The target is a carrier domain-containing protein from Streptomyces, possibly just one domain of it.

Target sequence: MDRAQMVESIGKAVAAMVPYSDTPVDEGKRLFEDLGLDSTSIVELMIDLEDNAGVVVDTDAIEPDVFETVGSLVDFLMRGLPAER

Starting nanobody (VHH) sequence: QVQLVESGGALVQPGGSLRLSCAASGFGDVIFRTRWYRQAPGKEREWVAGILVYSGRTQYEDSVEGRFTISRDDARNTVYLQMNSLKPEDTAVYYCAALAITPRPAAYDYWGQGTQVTVSS

A model of the two together, with the target as the first chain:
Amino acid sequence: MDRAQMVESIGKAVAAMVPYSDTPVDEGKRLFEDLGLDSTSIVELMIDLEDNAGVVVDTDAIEPDVFETVGSLVDFLMRGLPAER
Amino acid sequence: QVQLVESGGALVQPGGSLRLSCAASGFGDVIFRTRWYRQAPGKEREWVAGILVYSGRTQYEDSVEGRFTISRDDARNTVYLQMNSLKPEDTAVYYCAALAITPRPAAYDYWGQGTQVTVSS
């Protein structure tokens, strides 16, 4: 999965959680302020990404700045993907 | 008011066991992950174990893997560290840290005050 596909996966998950929002999902959007997510929906987003995008979340690597924007979340998730050979 | 309180630290003999608790209050159910750290006198604090609260996935530092187990009790909003086969080098103050998902800032890392574990004859 590449970066654009990860942003698309986040966008699909967000659309399911806030179906009345017209806000485009791109890397510059803040998860709370711009996309209207709440604390519970962030958790649901992470579950969805692990289930549907093959992400492995590393508890050792996760820090508060991960959840600022779509871009920071994608940066973190791309590090958690299995290495390709 | 958000609070983490560690407990269960004690003096134990080498080879003994001990269970630490990290009780959270004021968080509700939005804690994303909890980690245990430890700091021995004169040393830098080191990561020991972590758990993703929503999935239950765990990770361990190499020197404790197989001896320590991190777990959670959602009903009590508490994370545990079961420490078996304790060695003198496990002597340290143990801290828990919880990353909470918050609207402003988007996430925040809270720390407890620590509990002393001493492994000595």
């Amino acid at each position: 999965m590449d970066r654009a596909q990860m942003v698309e996966s986040i966008g699909k998950a967000v659309a399911a959680m806030v179906p009345y929002s017209d806000t485009p999902v791109d890397e510059g959007k803040r998860l709370f302020e711009d996309l209207g997510l709440d604390s519970t929906s962030i958790v649901e987003l992470m579950i969805d990404l692990e289930d549907n995008a093959g992400v492995v979340v590393d508890t050792d690597a996760i820090e508060p700045d991960v959840f600022e924007t779509v871009g920071s979340l994608v940066d973190f998730l791309m590090r958690g993907l299995p290495a390709e050979r | 008011q958000v609070q983490l309180v560690e407990s269960g630290g004690a003096l134990v003999q080498p080879g003994g066991s001990l269970r630490l608790s990290c009780a959270a209050s004021g968080f509700g159910d939005v804690i994303f992950r909890t980690r245990w750290y430890r700091q021995a006198p004169g040393k830098e604090r080191e990561w020991v174990a972590g758990i993703l609260v929503y999935s239950g996935r765990t990770q361990y530092e190499d020197s404790v893997e197989g001896r320590f187990t991190i777990s959670r009790d959602d009903a009590r909003n508490t994370v545990y560290l079961q420490m078996n086969s304790l060695k003198p080098e496990d002597t340290a103050v143990y801290y828990c840290a919880a990353l909470a998902i918050t609207p402003r800032p988007a996430a925040y890392d809270y720390w407890g005050q620590g509990t002393q574990v001493t492994v000595s004859s």

All the structures and binding effects described here are computed predictions, and none has been measured.

Problem: Each mutant is built on the template, the best design so far, which is initially the starting nanobody. Its CDR3 residue Ile101 rests against the target's Phe32, Ser39, Ile42 and Phe67, with a backbone hydrogen bond to Ser39. What happens on mutating isoleucine 101 to alanine?

Solution: The mutation is predicted to be highly damaging, and no reliable binding pose emerges. Alanine is probably too small to cover this largely hydrophobic patch.

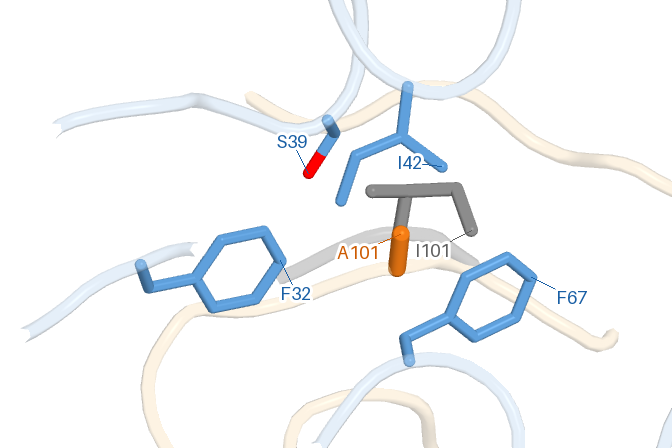
Isoleucine 101 to alanine, with the old side chain gray, the new one orange, and target Phe32, Ser39, Ile42 and Phe67 blue. Each close-up shows one of several predicted models, with close polar atoms joined by dashes; some don't hold up in repeat predictions, and the text doesn't count them.

Problem: Ala107, also in CDR3, sits against target Pro64 and Phe67. How does alanine 107 to lysine fare?

Solution: This mutant is expected to be a far weaker binder and cannot be placed with confidence. A long, charged side chain likely fits poorly against those nonpolar rings.

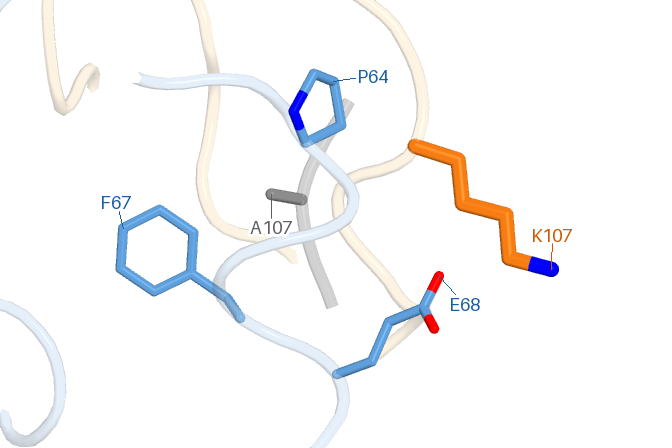
Alanine 107 to lysine, overlaid on the template's pose, with target Pro64, Phe67 and Glu68.

Problem: In CDR1, Arg33 touches target Ile62, hydrogen-bonds to its backbone and forms a salt bridge with Glu63. What does arginine 33 to valine do?

Solution: The modelled interface improves, and this mutant becomes the template. Val33 contacts target Thr59. The binder's Arg57 gains a salt bridge to target Glu50, while its Arg35 trades several polar contacts for packing against Thr59. A compact nonpolar residue may let the surfaces settle together more comfortably.

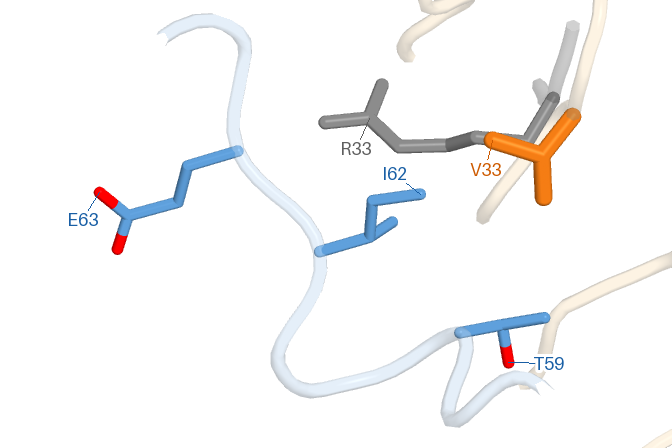
Arginine 33 to valine, beside target Thr59, Ile62 and Glu63.

Problem: The binder's Ile101 covers target Phe32, Ser39, Ile42 and Phe67. What about isoleucine 101 to methionine?

Solution: The swap is predicted to be tolerated, with no real gain, so isoleucine stays. Methionine loses Phe32 and the backbone hydrogen bond but still touches Ser39, Ile42 and Phe67. Hydrophobic bulk, which alanine lacks, seems to matter more than exact shape.

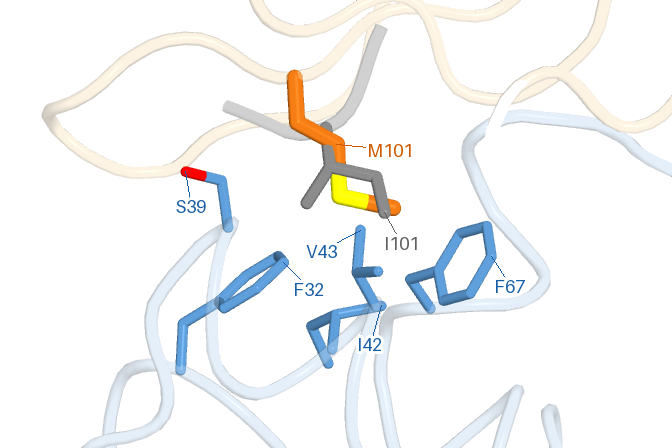
Isoleucine 101 to methionine, with target Phe32, Ser39, Ile42, Val43 and Phe67.

Problem: The binder's Val33 touches target Thr59, its CDR2 residue Ser55 has no consistent partner, and its Ala107 meets Pro64 and Phe67. What comes of combining valine 33 to alanine, serine 55 to isoleucine and alanine 107 to valine?

Solution: The modelled interface deteriorates. Ala33 keeps Thr59, Ile55 reaches target Ile47, and Val107 adds target Ile62 and a backbone hydrogen bond with Pro64. However, the pose shifts, and the binder's Arg35 and Trp47 lose contacts. That shift may outweigh the gains, though no single mutation can be blamed.

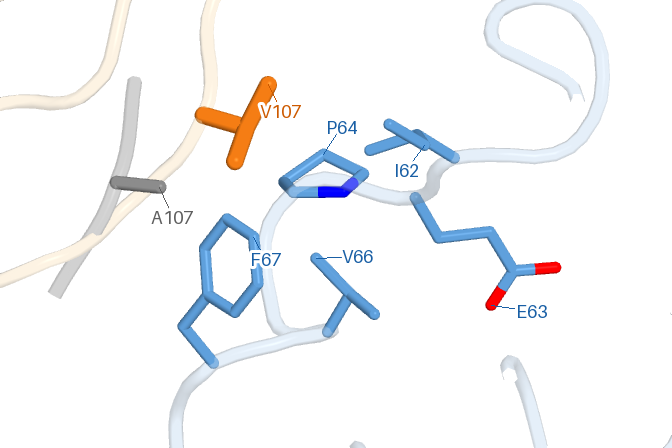
Alanine 107 to valine, with target Ile62, Glu63, Pro64, Val66 and Phe67.

Problem: Leu52 in CDR2 lies against target Val57 and Thr59. What follows from leucine 52 to arginine?

Solution: The mutation is predicted to be harmless, but the template stands. Arg52 keeps Val57 and forms a salt bridge with target Glu50, perhaps offsetting the lost Thr59 contact.

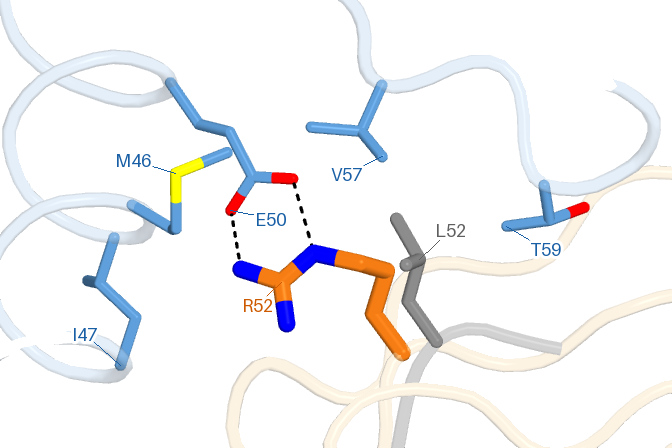
Leucine 52 to arginine, near target Met46, Ile47, Glu50, Val57 and Thr59.

Problem: The binder's own Phe32, in CDR1, contacts target Met46, Ile62 and Phe67. Gln59 in CDR2 hydrogen-bonds to target Val57 and Thr59, and Tyr108 in CDR3 grazes Pro64. How do phenylalanine 32 to alanine, glutamine 59 to leucine and tyrosine 108 to leucine fare together?

Solution: The result is expected to be a weaker binder. Ala32 makes no lasting contact, Leu59 leans on target Asp58 without hydrogen bonding, and Leu108 remains marginal. Lost packing and lost hydrogen bonds could both contribute.

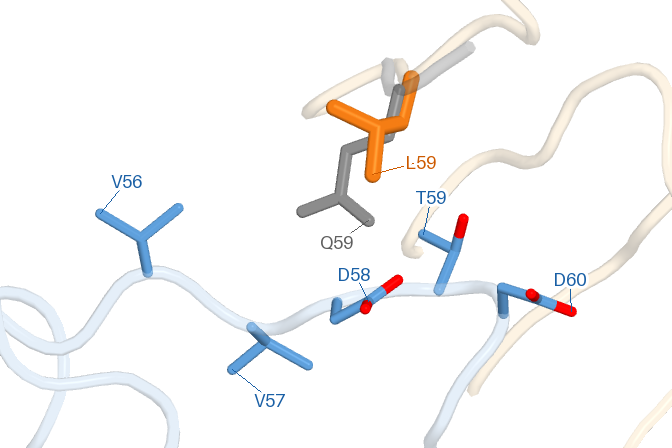
Glutamine 59 to leucine, with target Val56, Val57, Asp58, Thr59 and Asp60.

Problem: The binder's Gln59 hydrogen-bonds to the target loop through the backbone of Val57 and Thr59 and the side chain of Thr59. What does glutamine 59 to serine do?

Solution: The modelled interface holds steady, and glutamine is retained. Serine's hydroxyl still hydrogen-bonds to Thr59, which may be enough to secure this loop.

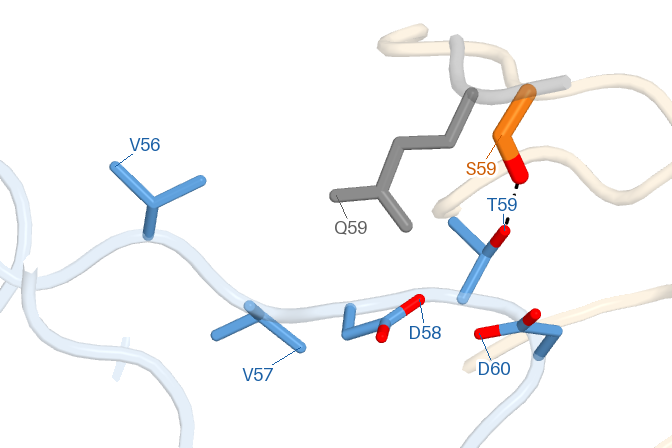
Glutamine 59 to serine, beside target Val56 through Asp60.

Problem: Arg35 in CDR1 presses on target Thr59 and hydrogen-bonds to the backbone of Ile62. What is the effect of arginine 35 to histidine?

Solution: It is predicted to be severely harmful, leaving no trustworthy pose. The shorter, mostly neutral histidine probably cannot reach the target loop as arginine does.

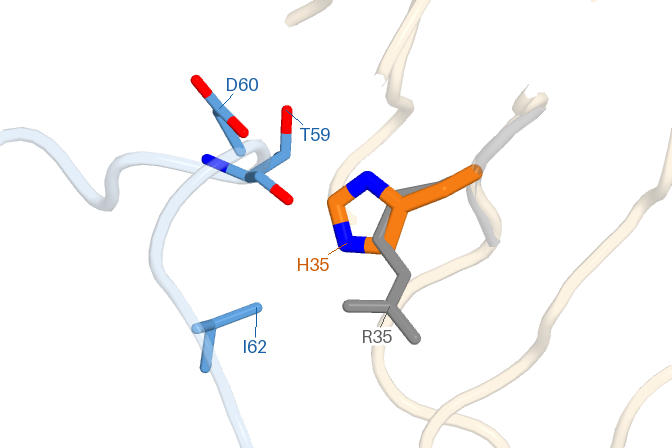
Arginine 35 to histidine, overlaid on the template's pose, with target Thr59, Asp60 and Ile62.

Problem: The template's Gln59 still bonds to target Val57 and Thr59. How does glutamine 59 to leucine behave alone?

Solution: This mutant is expected to be a weaker binder. Leu59 only brushes target Asp58, Thr59 and Asp60. Since the smaller serine is tolerated, the position appears to need hydrogen bonding more than size.

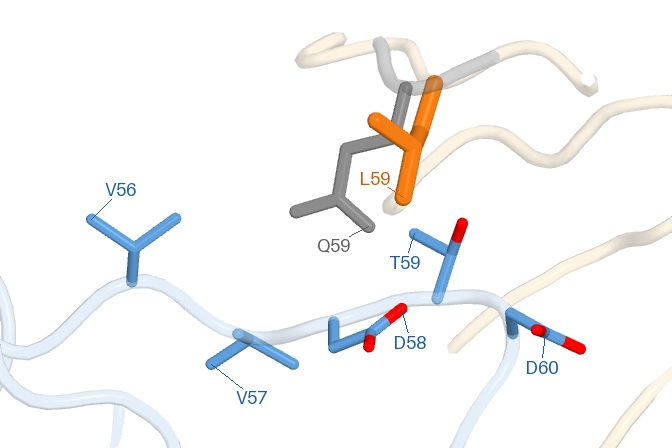
Glutamine 59 to leucine, beside target Val56 through Asp60.

Problem: The binder's Tyr108 makes only glancing contact with target Pro64. What about tyrosine 108 to phenylalanine?

Solution: Predicted binding is essentially unchanged, and the template stays. Phe108 skims Pro64 in the same way, suggesting that the hydroxyl contributes little.

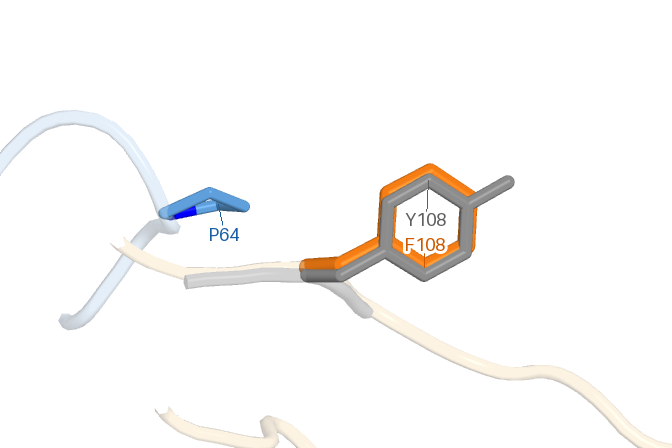
Tyrosine 108 to phenylalanine, with target Pro64.

Problem: Ala106 in CDR3 touches target Phe32, Phe67 and Glu68. What happens with alanine 106 to lysine?

Solution: The mutation is predicted to be advantageous and joins the template. Lys106 itself hardly meets target Phe32. Elsewhere, the binder's Phe32 gains target Ile42 and Val43, its Tyr54 hydrogen-bonds to Glu50, and its Ile101 loses the backbone bond to Ser39. Lysine's own contacts do not explain the gain, though a positive charge may suit this acidic target.

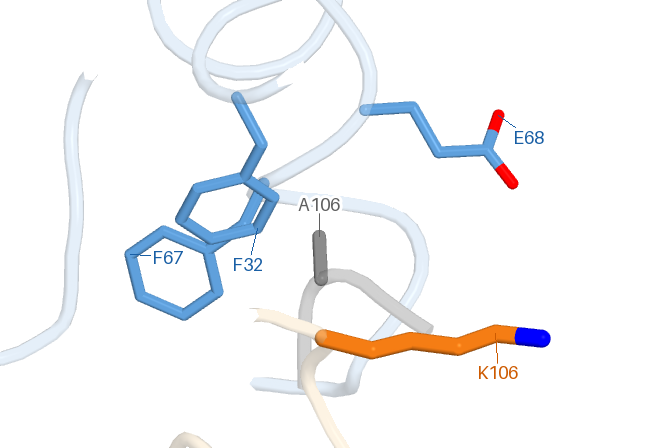
Alanine 106 to lysine, with target Phe32, Phe67 and Glu68.

Problem: The binder's Phe32 now contacts target Ile42, Val43, Met46, Ile62 and Phe67. Its Val33 touches Thr59, and its CDR2 residue Arg57 pairs with Glu50. What results from phenylalanine 32 to leucine, valine 33 to leucine and arginine 57 to leucine?

Solution: Together they are predicted to be helpful, and all three enter the template. Leu32 sits against target Ile42 and Phe67, Leu33 reaches Ile62, and Leu57 has no stable partner. The neighbouring CDR1 leucines may fit the hydrophobic surface well enough to outweigh the lost salt bridge, but the individual effects cannot be separated.

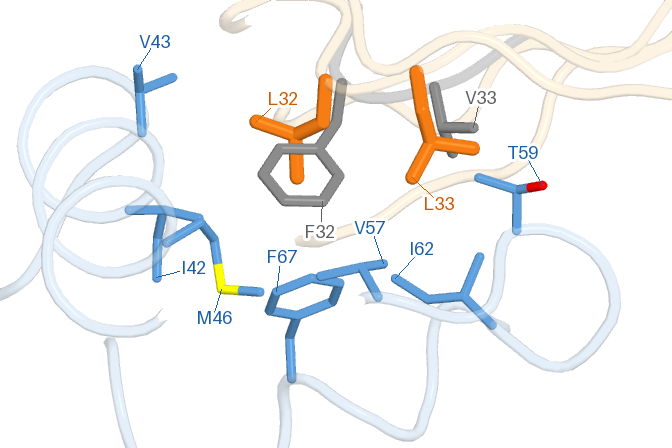
Phenylalanine 32 to leucine and valine 33 to leucine, with target Ile42, Val43, Met46, Val57, Thr59, Ile62 and Phe67.

Problem: With the binder's Leu32 against target Ile42 and Phe67, how does leucine 32 to tryptophan fare?

Solution: The modelled interface deteriorates sharply. Trp32 touches target Met46, Val57, Ile62 and Phe67, but the binder's Trp47, Tyr54 and Leu99 lose interactions with Thr59, Met46 and Glu63, respectively. The large indole probably crowds a space that accepts leucine or phenylalanine.

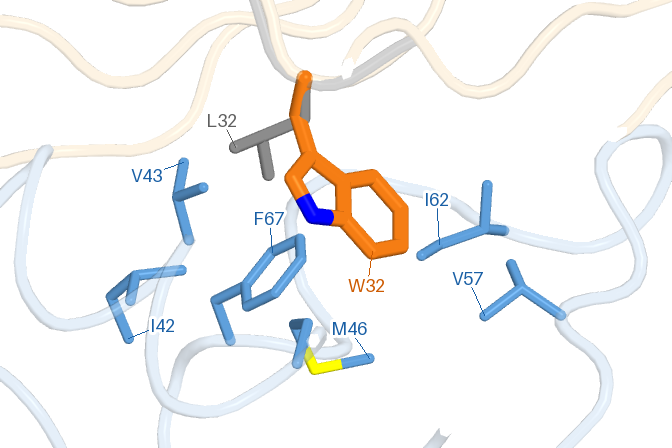
Leucine 32 to tryptophan, among target Ile42, Val43, Met46, Val57, Ile62 and Phe67.

Problem: The binder's Ala107 still rests on target Pro64 and Phe67. What does alanine 107 to phenylalanine do?

Solution: This mutant is expected to be a much weaker binder. Phe107 extends to target Phe32 and Ile42, which lose contact with the binder's Ile101 and Leu32, respectively. The ring seems to compete for surface that is already covered.

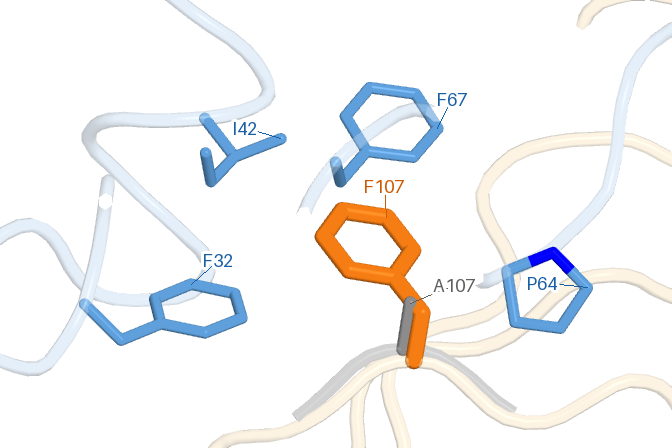
Alanine 107 to phenylalanine, with target Phe32, Ile42, Pro64 and Phe67.

Problem: At the same site over target Pro64 and Phe67, what about alanine 107 to valine alone?

Solution: The mutation is predicted to be tolerated, without displacing the template. Val107 keeps both partners and adds target Phe32, apparently being small enough to avoid crowding. This hints that valine alone does not explain the earlier setback with Ala33 and Ile55, although the template has since changed.

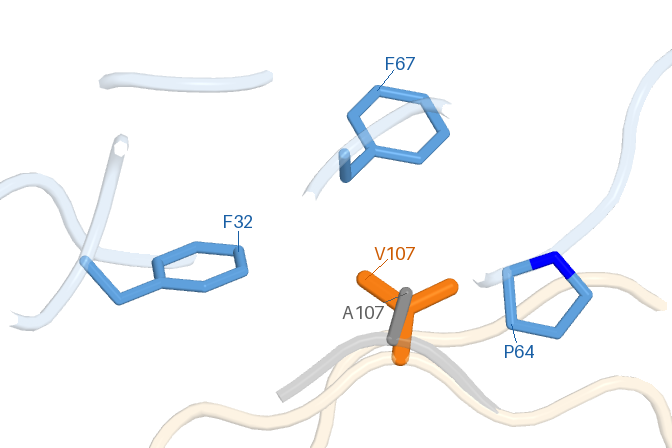
Alanine 107 to valine, with target Phe32, Pro64 and Phe67.

Problem: Tyr54 in CDR2 lies along the target helix at Val43, Met46, Ile47 and Glu50, hydrogen-bonding to Glu50. The binder's Ile101 covers target Phe32, Ser39 and Ile42, and its Ala107 meets Pro64 and Phe67. What comes of tyrosine 54 to asparagine, isoleucine 101 to glutamine and alanine 107 to phenylalanine?

Solution: The combination is predicted to be very damaging, with no dependable pose. Phe107 is already strongly disfavored alone, so any further cost of the polar replacements is plausible but unresolved.

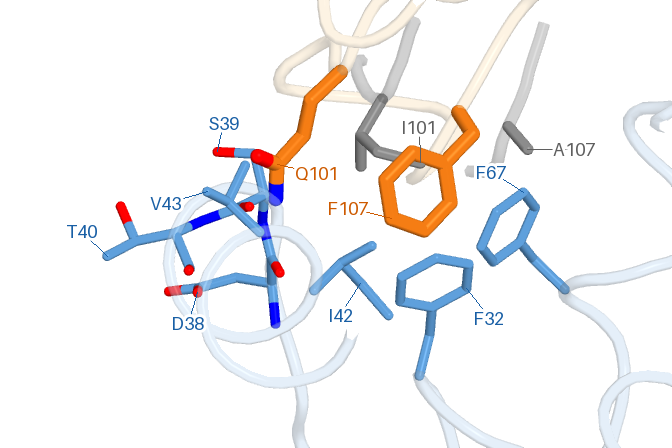
Alanine 107 to phenylalanine and isoleucine 101 to glutamine, overlaid on the template's pose, with target Phe32, Asp38, Ser39, Thr40, Ile42, Val43 and Phe67.

The best design of the series differs from the start by phenylalanine 32 to leucine, arginine 33 to leucine, arginine 57 to leucine and alanine 106 to lysine. It is expected to be a far stronger binder than the start, and its interface is modelled with confidence.

Final sequence: QVQLVESGGALVQPGGSLRLSCAASGFGDVILLTRWYRQAPGKEREWVAGILVYSGLTQYEDSVEGRFTISRDDARNTVYLQMNSLKPEDTAVYYCAALAITPRPKAYDYWGQGTQVTVSS

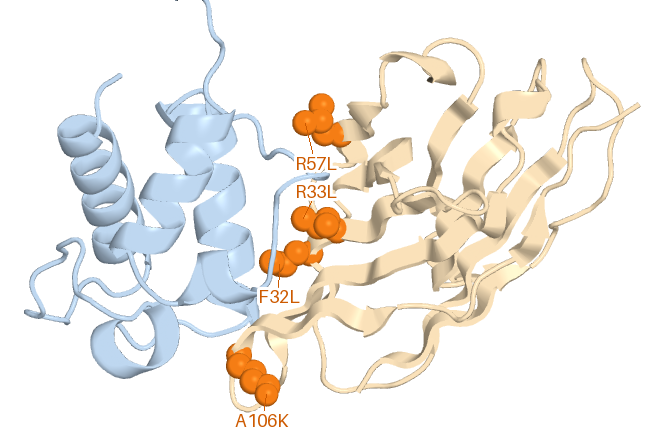
The whole final complex, with the target pale blue, the binder pale orange and side chains that differ from the start as orange spheres.

The predictions favor a binder that covers the target's hydrophobic surface at Phe32, Ile42, Ile62, Pro64 and Phe67 with nonpolar side chains of matching size. In the best design, that means leucines at binder positions 32 and 33, isoleucine at 101 and alanine at 107, with methionine tolerated at 101 and valine at 107. The binder's Leu99 shares this surface and its Tyr54 lines the helix around target Met46, though neither is varied alone.

Along the target loop from Val57 to Ile62, the models favor a long arginine at binder position 35 and a hydrogen-bonding glutamine or serine at 59. Lysine is preferred to alanine at 106, while 52 accepts arginine and 108 phenylalanine. The predictions argue against overfilling the interface with tryptophan at 32 or with phenylalanine or lysine at 107, and against alanine at 101, histidine at 35 or leucine at 59.